Changing a minibinder against a bacterial BtpA/SgcQ family protein

The target, a bacterial BtpA/SgcQ family protein, has this sequence: MNILEEMFGVKKPIIGMVHFPPLPGSPLYDSGGGMKKIMDITLRDTEALLEAGFDGVSFSNEGDRPYMSNVSKVTVAAMSALITEAKKVVDRPFGLSVLADPEAAISIGTAVEADFVRTFLSWVFVGDWGMVDPDAGKLQRLKASINGEFKVFANISGHTEPLGGRRLEDIARGAVKFGLADAVCLAGTTAGSEIPEEDLLMARKGSVGRPVIVGTGTTIDNIEKMLTLGDGIIMGTSVKVDGDTFKPVDKKRAKEFMEKAKHLREKLP

The starting design is a 70-residue minibinder: FNVSDEEMNRLVYRASKRSLEKYLEELSRRTGDKDLILELIIERIRAKARRYGLSEEEVRRLIEYFRERV

Here is the predicted structure of the unmutated complex.
Amino acid sequence: MNILEEMFGVKKPIIGMVHFPPLPGSPLYDSGGGMKKIMDITLRDTEALLEAGFDGVSFSNEGDRPYMSNVSKVTVAAMSALITEAKKVVDRPFGLSVLADPEAAISIGTAVEADFVRTFLSWVFVGDWGMVDPDAGKLQRLKASINGEFKVFANISGHTEPLGGRRLEDIARGAVKFGLADAVCLAGTTAGSEIPEEDLLMARKGSVGRPVIVGTGTTIDNIEKMLTLGDGIIMGTSVKVDGDTFKPVDKKRAKEFMEKAKHLREKLP
Amino acid sequence: FNVSDEEMNRLVYRASKRSLEKYLEELSRRTGDKDLILELIIERIRAKARRYGLSEEEVRRLIEYFRERV
């Protein structure tokens, strides 16, 4: 029984994303709506995912593009407040990510008593986010020093590309054996794109028995393959209105995806 | 997931081959130049070998497979 099965109580858990709209201090923030609007949207999306039967939820500051590697105190405060309120309706495991900022993710994750944190942990990545160069030694010491008990789901590819020609197997092994990750996460090369099957296989080969999470790119058309290759799935874009990352969770899409996922999951060994 | 290293390598090889077959189909829709198609496929095979650790023997088998199909 892997740690995902232990945490979620089911094999191959499916985690729904709650994407915060732009937070205070970010370029697209709606000051007219303020934190009240953000909270209303957060609760609506959280409840939609729970009603659809998702095995857990994860909160992220997806609306805060372009992302910062060192978010402001305002971001930390806003996310902590939102998750503290939203988790009151969550009867399942929950987690979070702070895009590009692992220190903030660990800090918030500890404060809100999350079950997991998805973050960059080790190696170096480059792309539209700039350079993401997490310091696993510093991050794990921070986590230990503040008694963060959440599991760490380490990003190893996608959205931003690993720097250099290092094989994905070795990047995964580094995240687990060196970085002390509890699981590894992959994403497609662009938003919503499918993760190459080879990437998932190489991540599994390198993860030293730790779970491999399909972090993006799952669709109604590829979900059987993703459930076969992955040990858990994080779903965001596919269950949004019009399949648009920045729109609300669509209750009907979310329900249809989970019904298919549960049916397929029961048929897998 | 208790698959031996040898079985994992076979799964990676098969996934790479399927991906390359789709690439061949895409290239064939864009051009009839068979020498160019083969060049691009060989380049992609070598890129996959670097990323996924395909052996020299696996690379040779993929190149031979696609030479026959271009």

Structures and outcomes here are computed, not measured, with each change's effect inferred from a modelled interface.

The site centres on a helical stretch of the target that runs from acidic (E197, E198, D199) through hydrophobic (L201, M202) to basic (R204, K205). At the basic end, binder F1 rests on target R204 from a loop. Along the binder's first helix, M8 lies against target L201, R204 and K205, and N9 hydrogen-bonds to K205. Binder L11 and V12 cover target L201, with V12 also reaching M202. At the acidic end, binder A15 sits against target E197 and E198, binder S16 hydrogen-bonds to E198, and binder R18 forms a salt bridge with E197. The binder's second helix adds K48, R51 and Y52 around target E198, D199 and M202. This design is the first running best.

Round 1. If the binder takes on Y52W, its predicted engagement with the target is severely impaired. Y52, in the second helix, lies against target E198, D199 and M202 and hydrogen-bonds to D199. With tryptophan there, the binder cannot be placed on the target with confidence. The indole is larger and has no hydroxyl, so it may spoil both the fit and the bond.

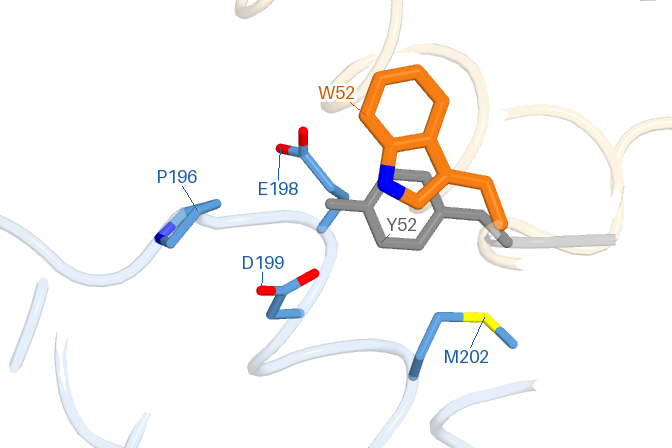
Binder change Y52W is shown with the old side chain in gray, the new one in orange, and target P196, E198, D199 and M202 in blue. Only one of the repeated predictions is pictured each time, with dashes for its possible hydrogen bonds; the text counts only contacts that most of the models share.

Round 2. When N9D is introduced into the running best, modelled binding holds about steady. On the first helix, the hydrogen bond from N9 to target K205 becomes a salt bridge. Aspartate suits a lysine partner, but a charged group also costs more to draw out of water, which may offset the attraction. The change is not carried forward.

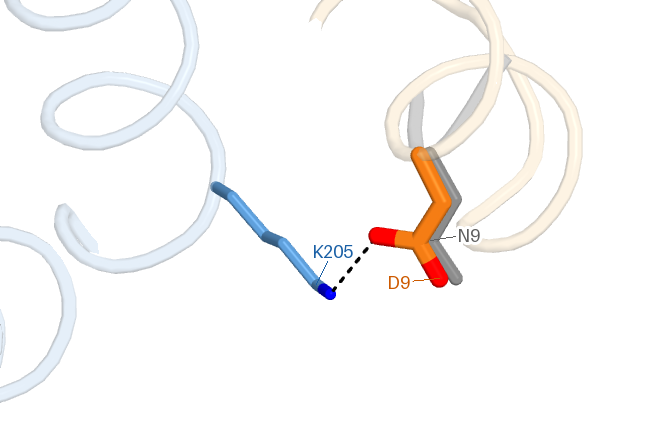
Binder change N9D is shown beside target K205.

Round 3. The prediction for F1E+L11I+A15K+S16F reads: strongly affinity-reducing. The original residues span the site, with F1 on target R204, L11 on L201, A15 on E197 and E198, and S16 bonded to E198. The variant has no reliable bound arrangement. Lysine at 15 matches the nearby acids in charge, but it and phenylalanine at 16 may crowd a spot that small residues occupied. No single change can be blamed.

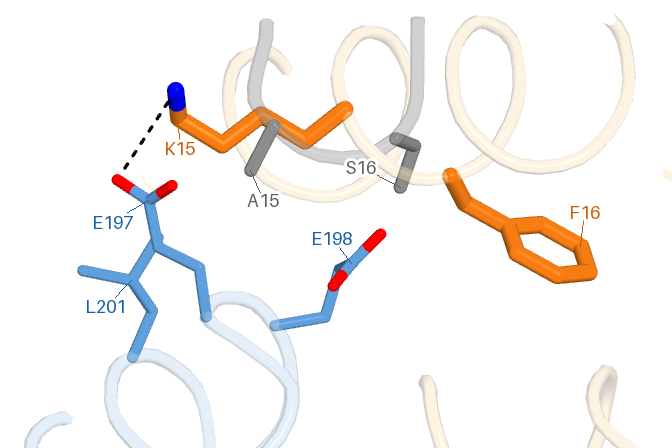
Binder changes A15K and S16F are shown with target E197, E198 and L201.

Round 4. Computed for F1Y+M8E+L11V+S16R: much weaker binding to the target. Beforehand, binder F1, M8 and L11 together cover target L201, R204 and K205, while S16 bonds to target E198. Afterwards, the binder's position is too uncertain to assign contacts. Glutamate at 8 would put a charge beside target L201, valine shortens the reach of position 11, and arginine needs far more room than serine. Any of these could contribute.

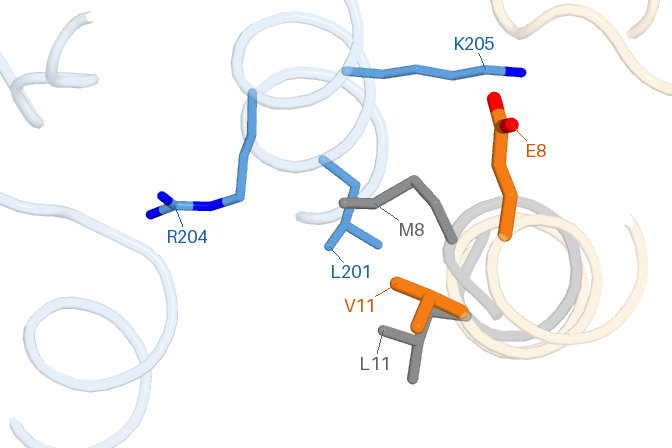
Binder changes M8E and L11V are shown near target L201, R204 and K205, with the variant laid onto the earlier design's pose.

Round 5. If the binder takes on N9W+A15H+K48N+G53W, its engagement is expected to suffer greatly. The set removes the side chains that hydrogen-bond to target K205 (N9) and pair with target E198 (K48). It also enlarges A15, next to target E197 and E198, and the loop residue G53, which only grazes target R167. No dependable complex emerges, perhaps because lost polar contacts and added bulk act together.

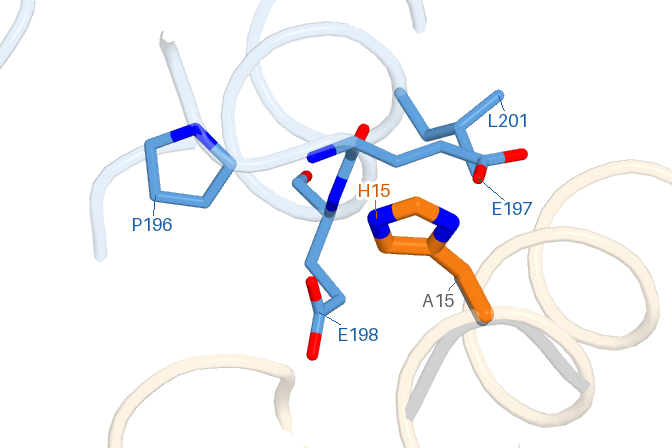
Binder change A15H is shown near target P196, E197, E198 and L201, with the variant superimposed on the earlier design's pose.

Round 6. When Y52F is introduced into the running best, predicted binding declines. Phenylalanine keeps the ring that lay against target E198, D199 and M202 but lacks the hydroxyl, and the binder's placement becomes uncertain. This suggests that the hydrogen bond to D199 matters. The loss is smaller than with tryptophan, so a ring of the original size may retain some value.

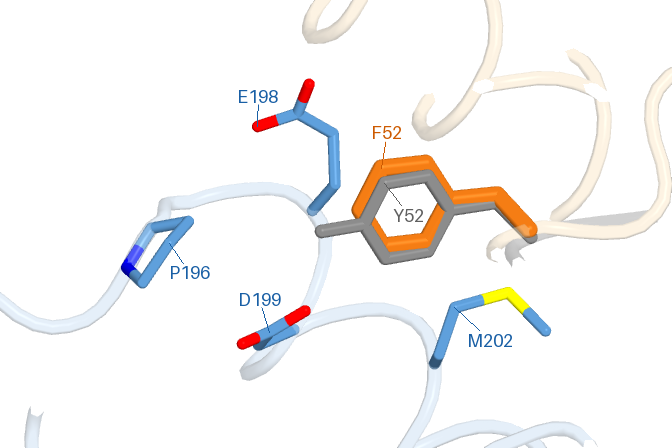
Binder change Y52F is shown with target P196, E198, D199 and M202.

Round 7. The prediction for S16L reads: sharply affinity-reducing. Serine on the first helix donates a hydrogen bond to target E198, whereas the leucine variant finds no convincing position on the target. A larger, nonpolar side chain would shield that carboxylate from water while offering it no partner, a plausible reason for the loss.

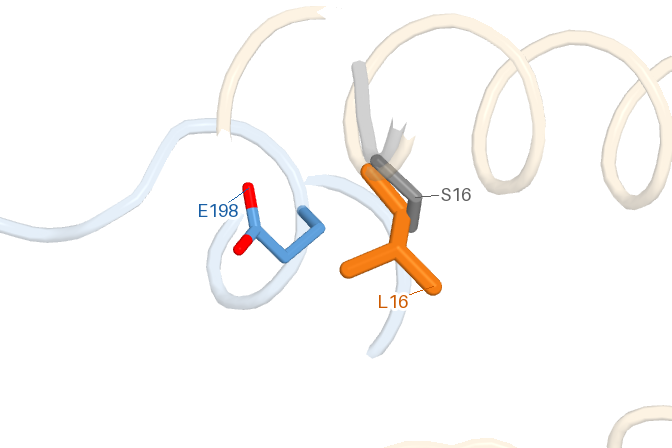
Binder change S16L is shown beside target E198.

Round 8. Computed for Y52H: far weaker binding. Tyrosine's contacts with target E198, D199 and M202 give way to an interface that cannot be modelled reliably. Histidine can form hydrogen bonds, but its smaller ring probably cannot both cover M202 and reach D199. None of the other aromatic side chains matches tyrosine here.

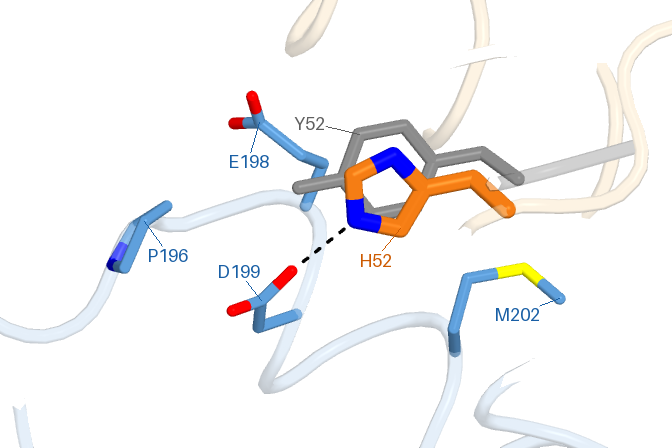
Binder change Y52H is shown with target P196, E198, D199 and M202.

Round 9. If the binder takes on S16W, its modelled engagement is greatly impaired. The serine that bonded to target E198 is gone, and no trustworthy contacts can be assigned to its replacement. Tryptophan has a hydrogen-bond donor of its own, so this result, alongside S16L, suggests that size matters at position 16. The starting design remains the running best.

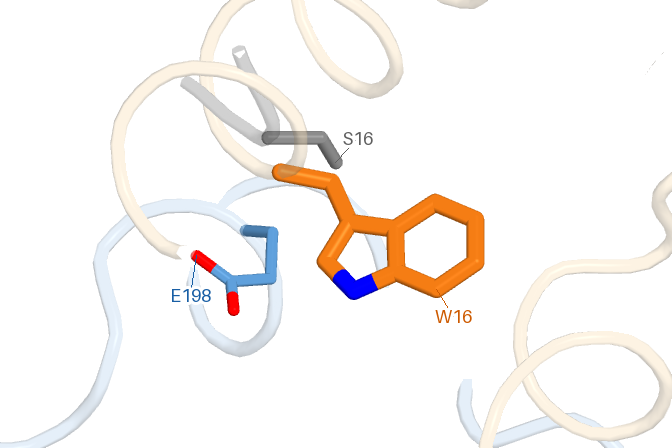
Binder change S16W is shown beside target E198.

Round 10. When L36E is introduced into the running best, predicted binding improves. Position 36 lies in the second helix, and neither leucine nor glutamate keeps a lasting contact with the target, so the contacts do not explain the gain. An indirect effect on the binder's own helix or surface charge is possible. L36E is carried forward into the new running best.

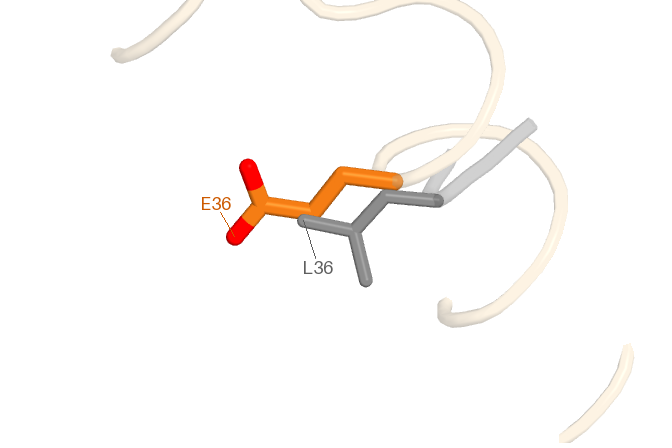
Binder change L36E is shown, with no target residue close enough to be drawn.

Round 11. The prediction for M8L+A15K+R50Y+Y52F reads: strongly affinity-reducing. In the running best, M8 covers target L201, R204 and K205, A15 meets E197 and E198, R50 just brushes R167, and Y52 bonds to D199. The variant cannot be confidently positioned. Y52F was unfavorable alone and probably contributes, while the shares of the other changes cannot be separated.

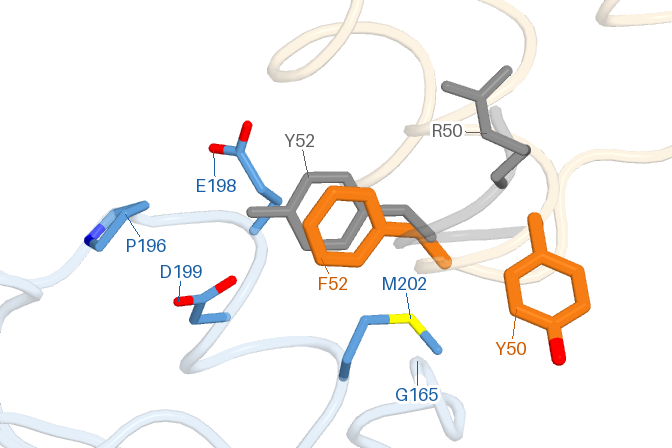
Binder changes Y52F and R50Y are shown with target G165, P196, E198, D199 and M202.

Round 12. Computed for F1Y: essentially unaltered binding. In the running best, F1 at the binder's N-terminus lies against target L201 as well as R204, and tyrosine keeps only the R204 contact. This loop position seems to tolerate both the added hydroxyl and the loss of contact with L201. The change is not kept.

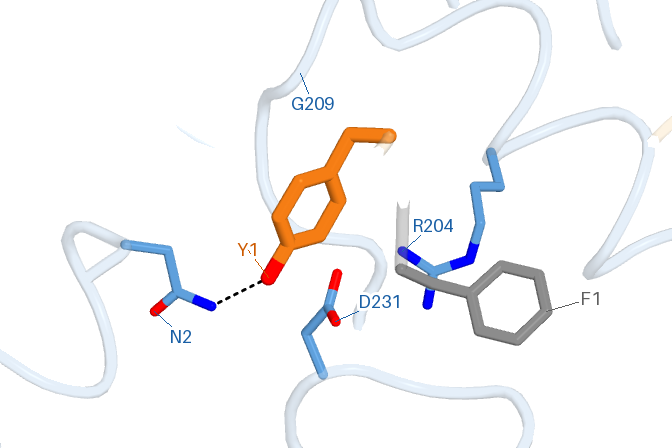
Binder change F1Y is shown near target N2, R204, G209 and D231, with the old binder laid onto the new pose.

Round 13. If the binder takes on L11I+S16Y+R50Y+Y52W, its engagement is predicted to fall steeply. The set alters the side chain covering target L201 (L11) and one that skims target R167 (R50), and puts larger rings where S16 and Y52 bonded to target E198 and D199. The resulting complex is too uncertain to read. Y52W alone and bulky residues at 16 have each caused large losses, making these the likeliest causes.

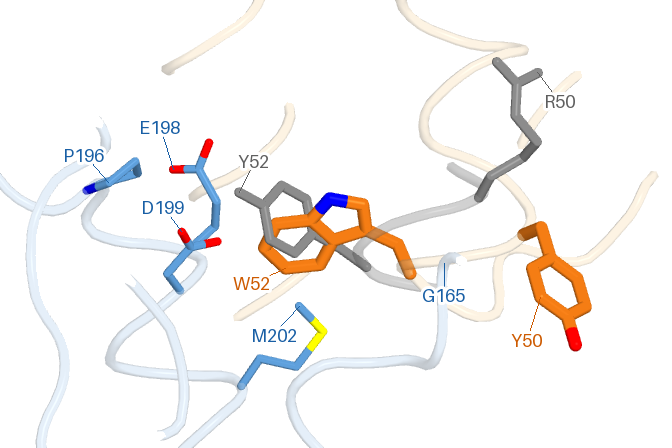
Binder changes Y52W and R50Y are shown with target G165, P196, E198, D199 and M202.

Round 14. When F1L+M8V+N9D+R14E is introduced into the running best, predicted binding improves greatly. Binder L1 leaves target L201 but stays against R204 and adds a backbone hydrogen bond to it. V8 keeps target L201 and K205 while giving up R204, and D9 turns the hydrogen bond with K205 into a salt bridge. Position 14, on the first helix, has no persistent target contact before or after. Elsewhere, binder D5 now meets target K205, binder V12 reaches target E198, and the backbones of binder R51 and target L168 form a hydrogen bond. Smaller side chains at 1 and 8 may let the binder settle more closely, but neither change is isolated, and N9D alone made little difference. All four are carried forward.

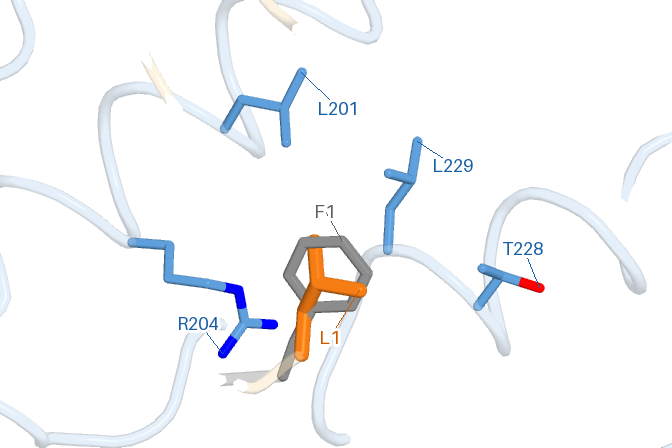
Binder change F1L is shown with target L201, R204, T228 and L229.

Round 15. The prediction for K48R reads: heavily affinity-reducing. Arginine preserves lysine's salt bridge from the second helix to target E198. On the first helix, however, V12 loses contact with target E198 and M202, and S16 loses its hydrogen bond to E198. The broader guanidinium group may disturb how the two helices share that glutamate, so a change that conserves charge can still be costly through its neighbours. K48 stays.

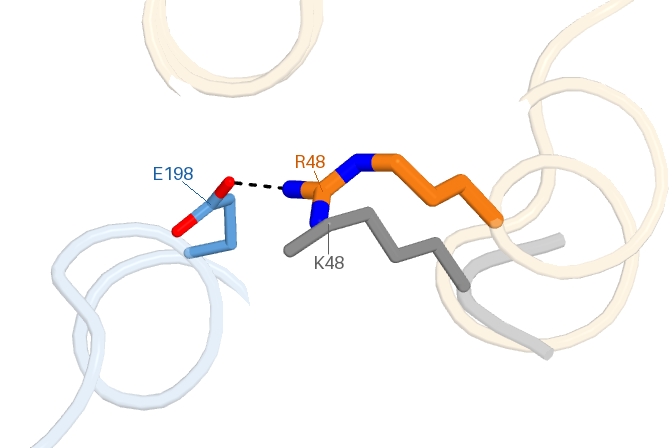
Binder change K48R is shown beside target E198.

The overall best is the design from round 14, which carries F1L+M8V+N9D+R14E+L36E. Its interface is modelled with confidence, and it is predicted to bind far better than the starting design.

Its sequence is: LNVSDEEVDRLVYEASKRSLEKYLEELSRRTGDKDEILELIIERIRAKARRYGLSEEEVRRLIEYFRERV

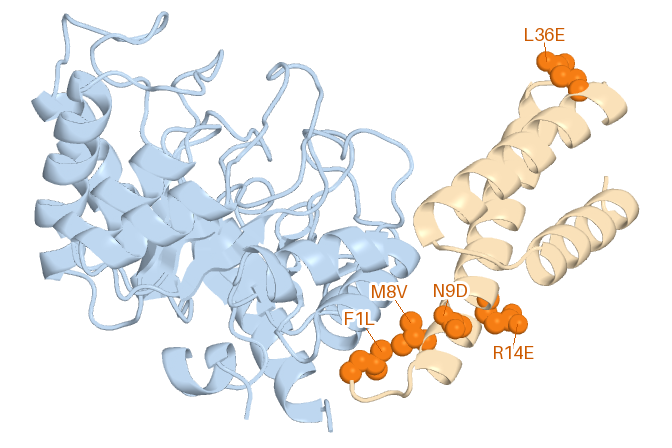
The whole final complex is shown with the target in pale blue, the binder in pale orange, and the side chains that differ from the start as orange spheres.

At the target's acidic end, the predictions favor positive charges and hydrogen-bond donors of closely matched size. Binder R18 pairs with target E197, binder S16 and K48 share target E198, and binder R51 pairs with target E161 and D199 while its backbone bonds to L168. Tyrosine is preferred at binder position 52, where it both lies against target M202 and bonds to D199.

Across the middle and the basic end, the favored design uses compact aliphatic side chains and an acid. Binder V8, L11 and V12 surround target L201, with binder A15 against target E198, L1 against target R204, and D5 and D9 at target K205. Glutamates at binder positions 14 and 36 make no steady contact, and only the one at 36 shows a predicted benefit on its own.

The predictions argue against bulky residues at binder position 16, other aromatics at 52, and arginine at 48. Larger residues at 15 appear only in unfavorable combinations, so that warning is less certain. Overall, they favor keeping the binder's close polar fit around target E198 and D199, with more freedom to vary the residues facing target R204 and K205.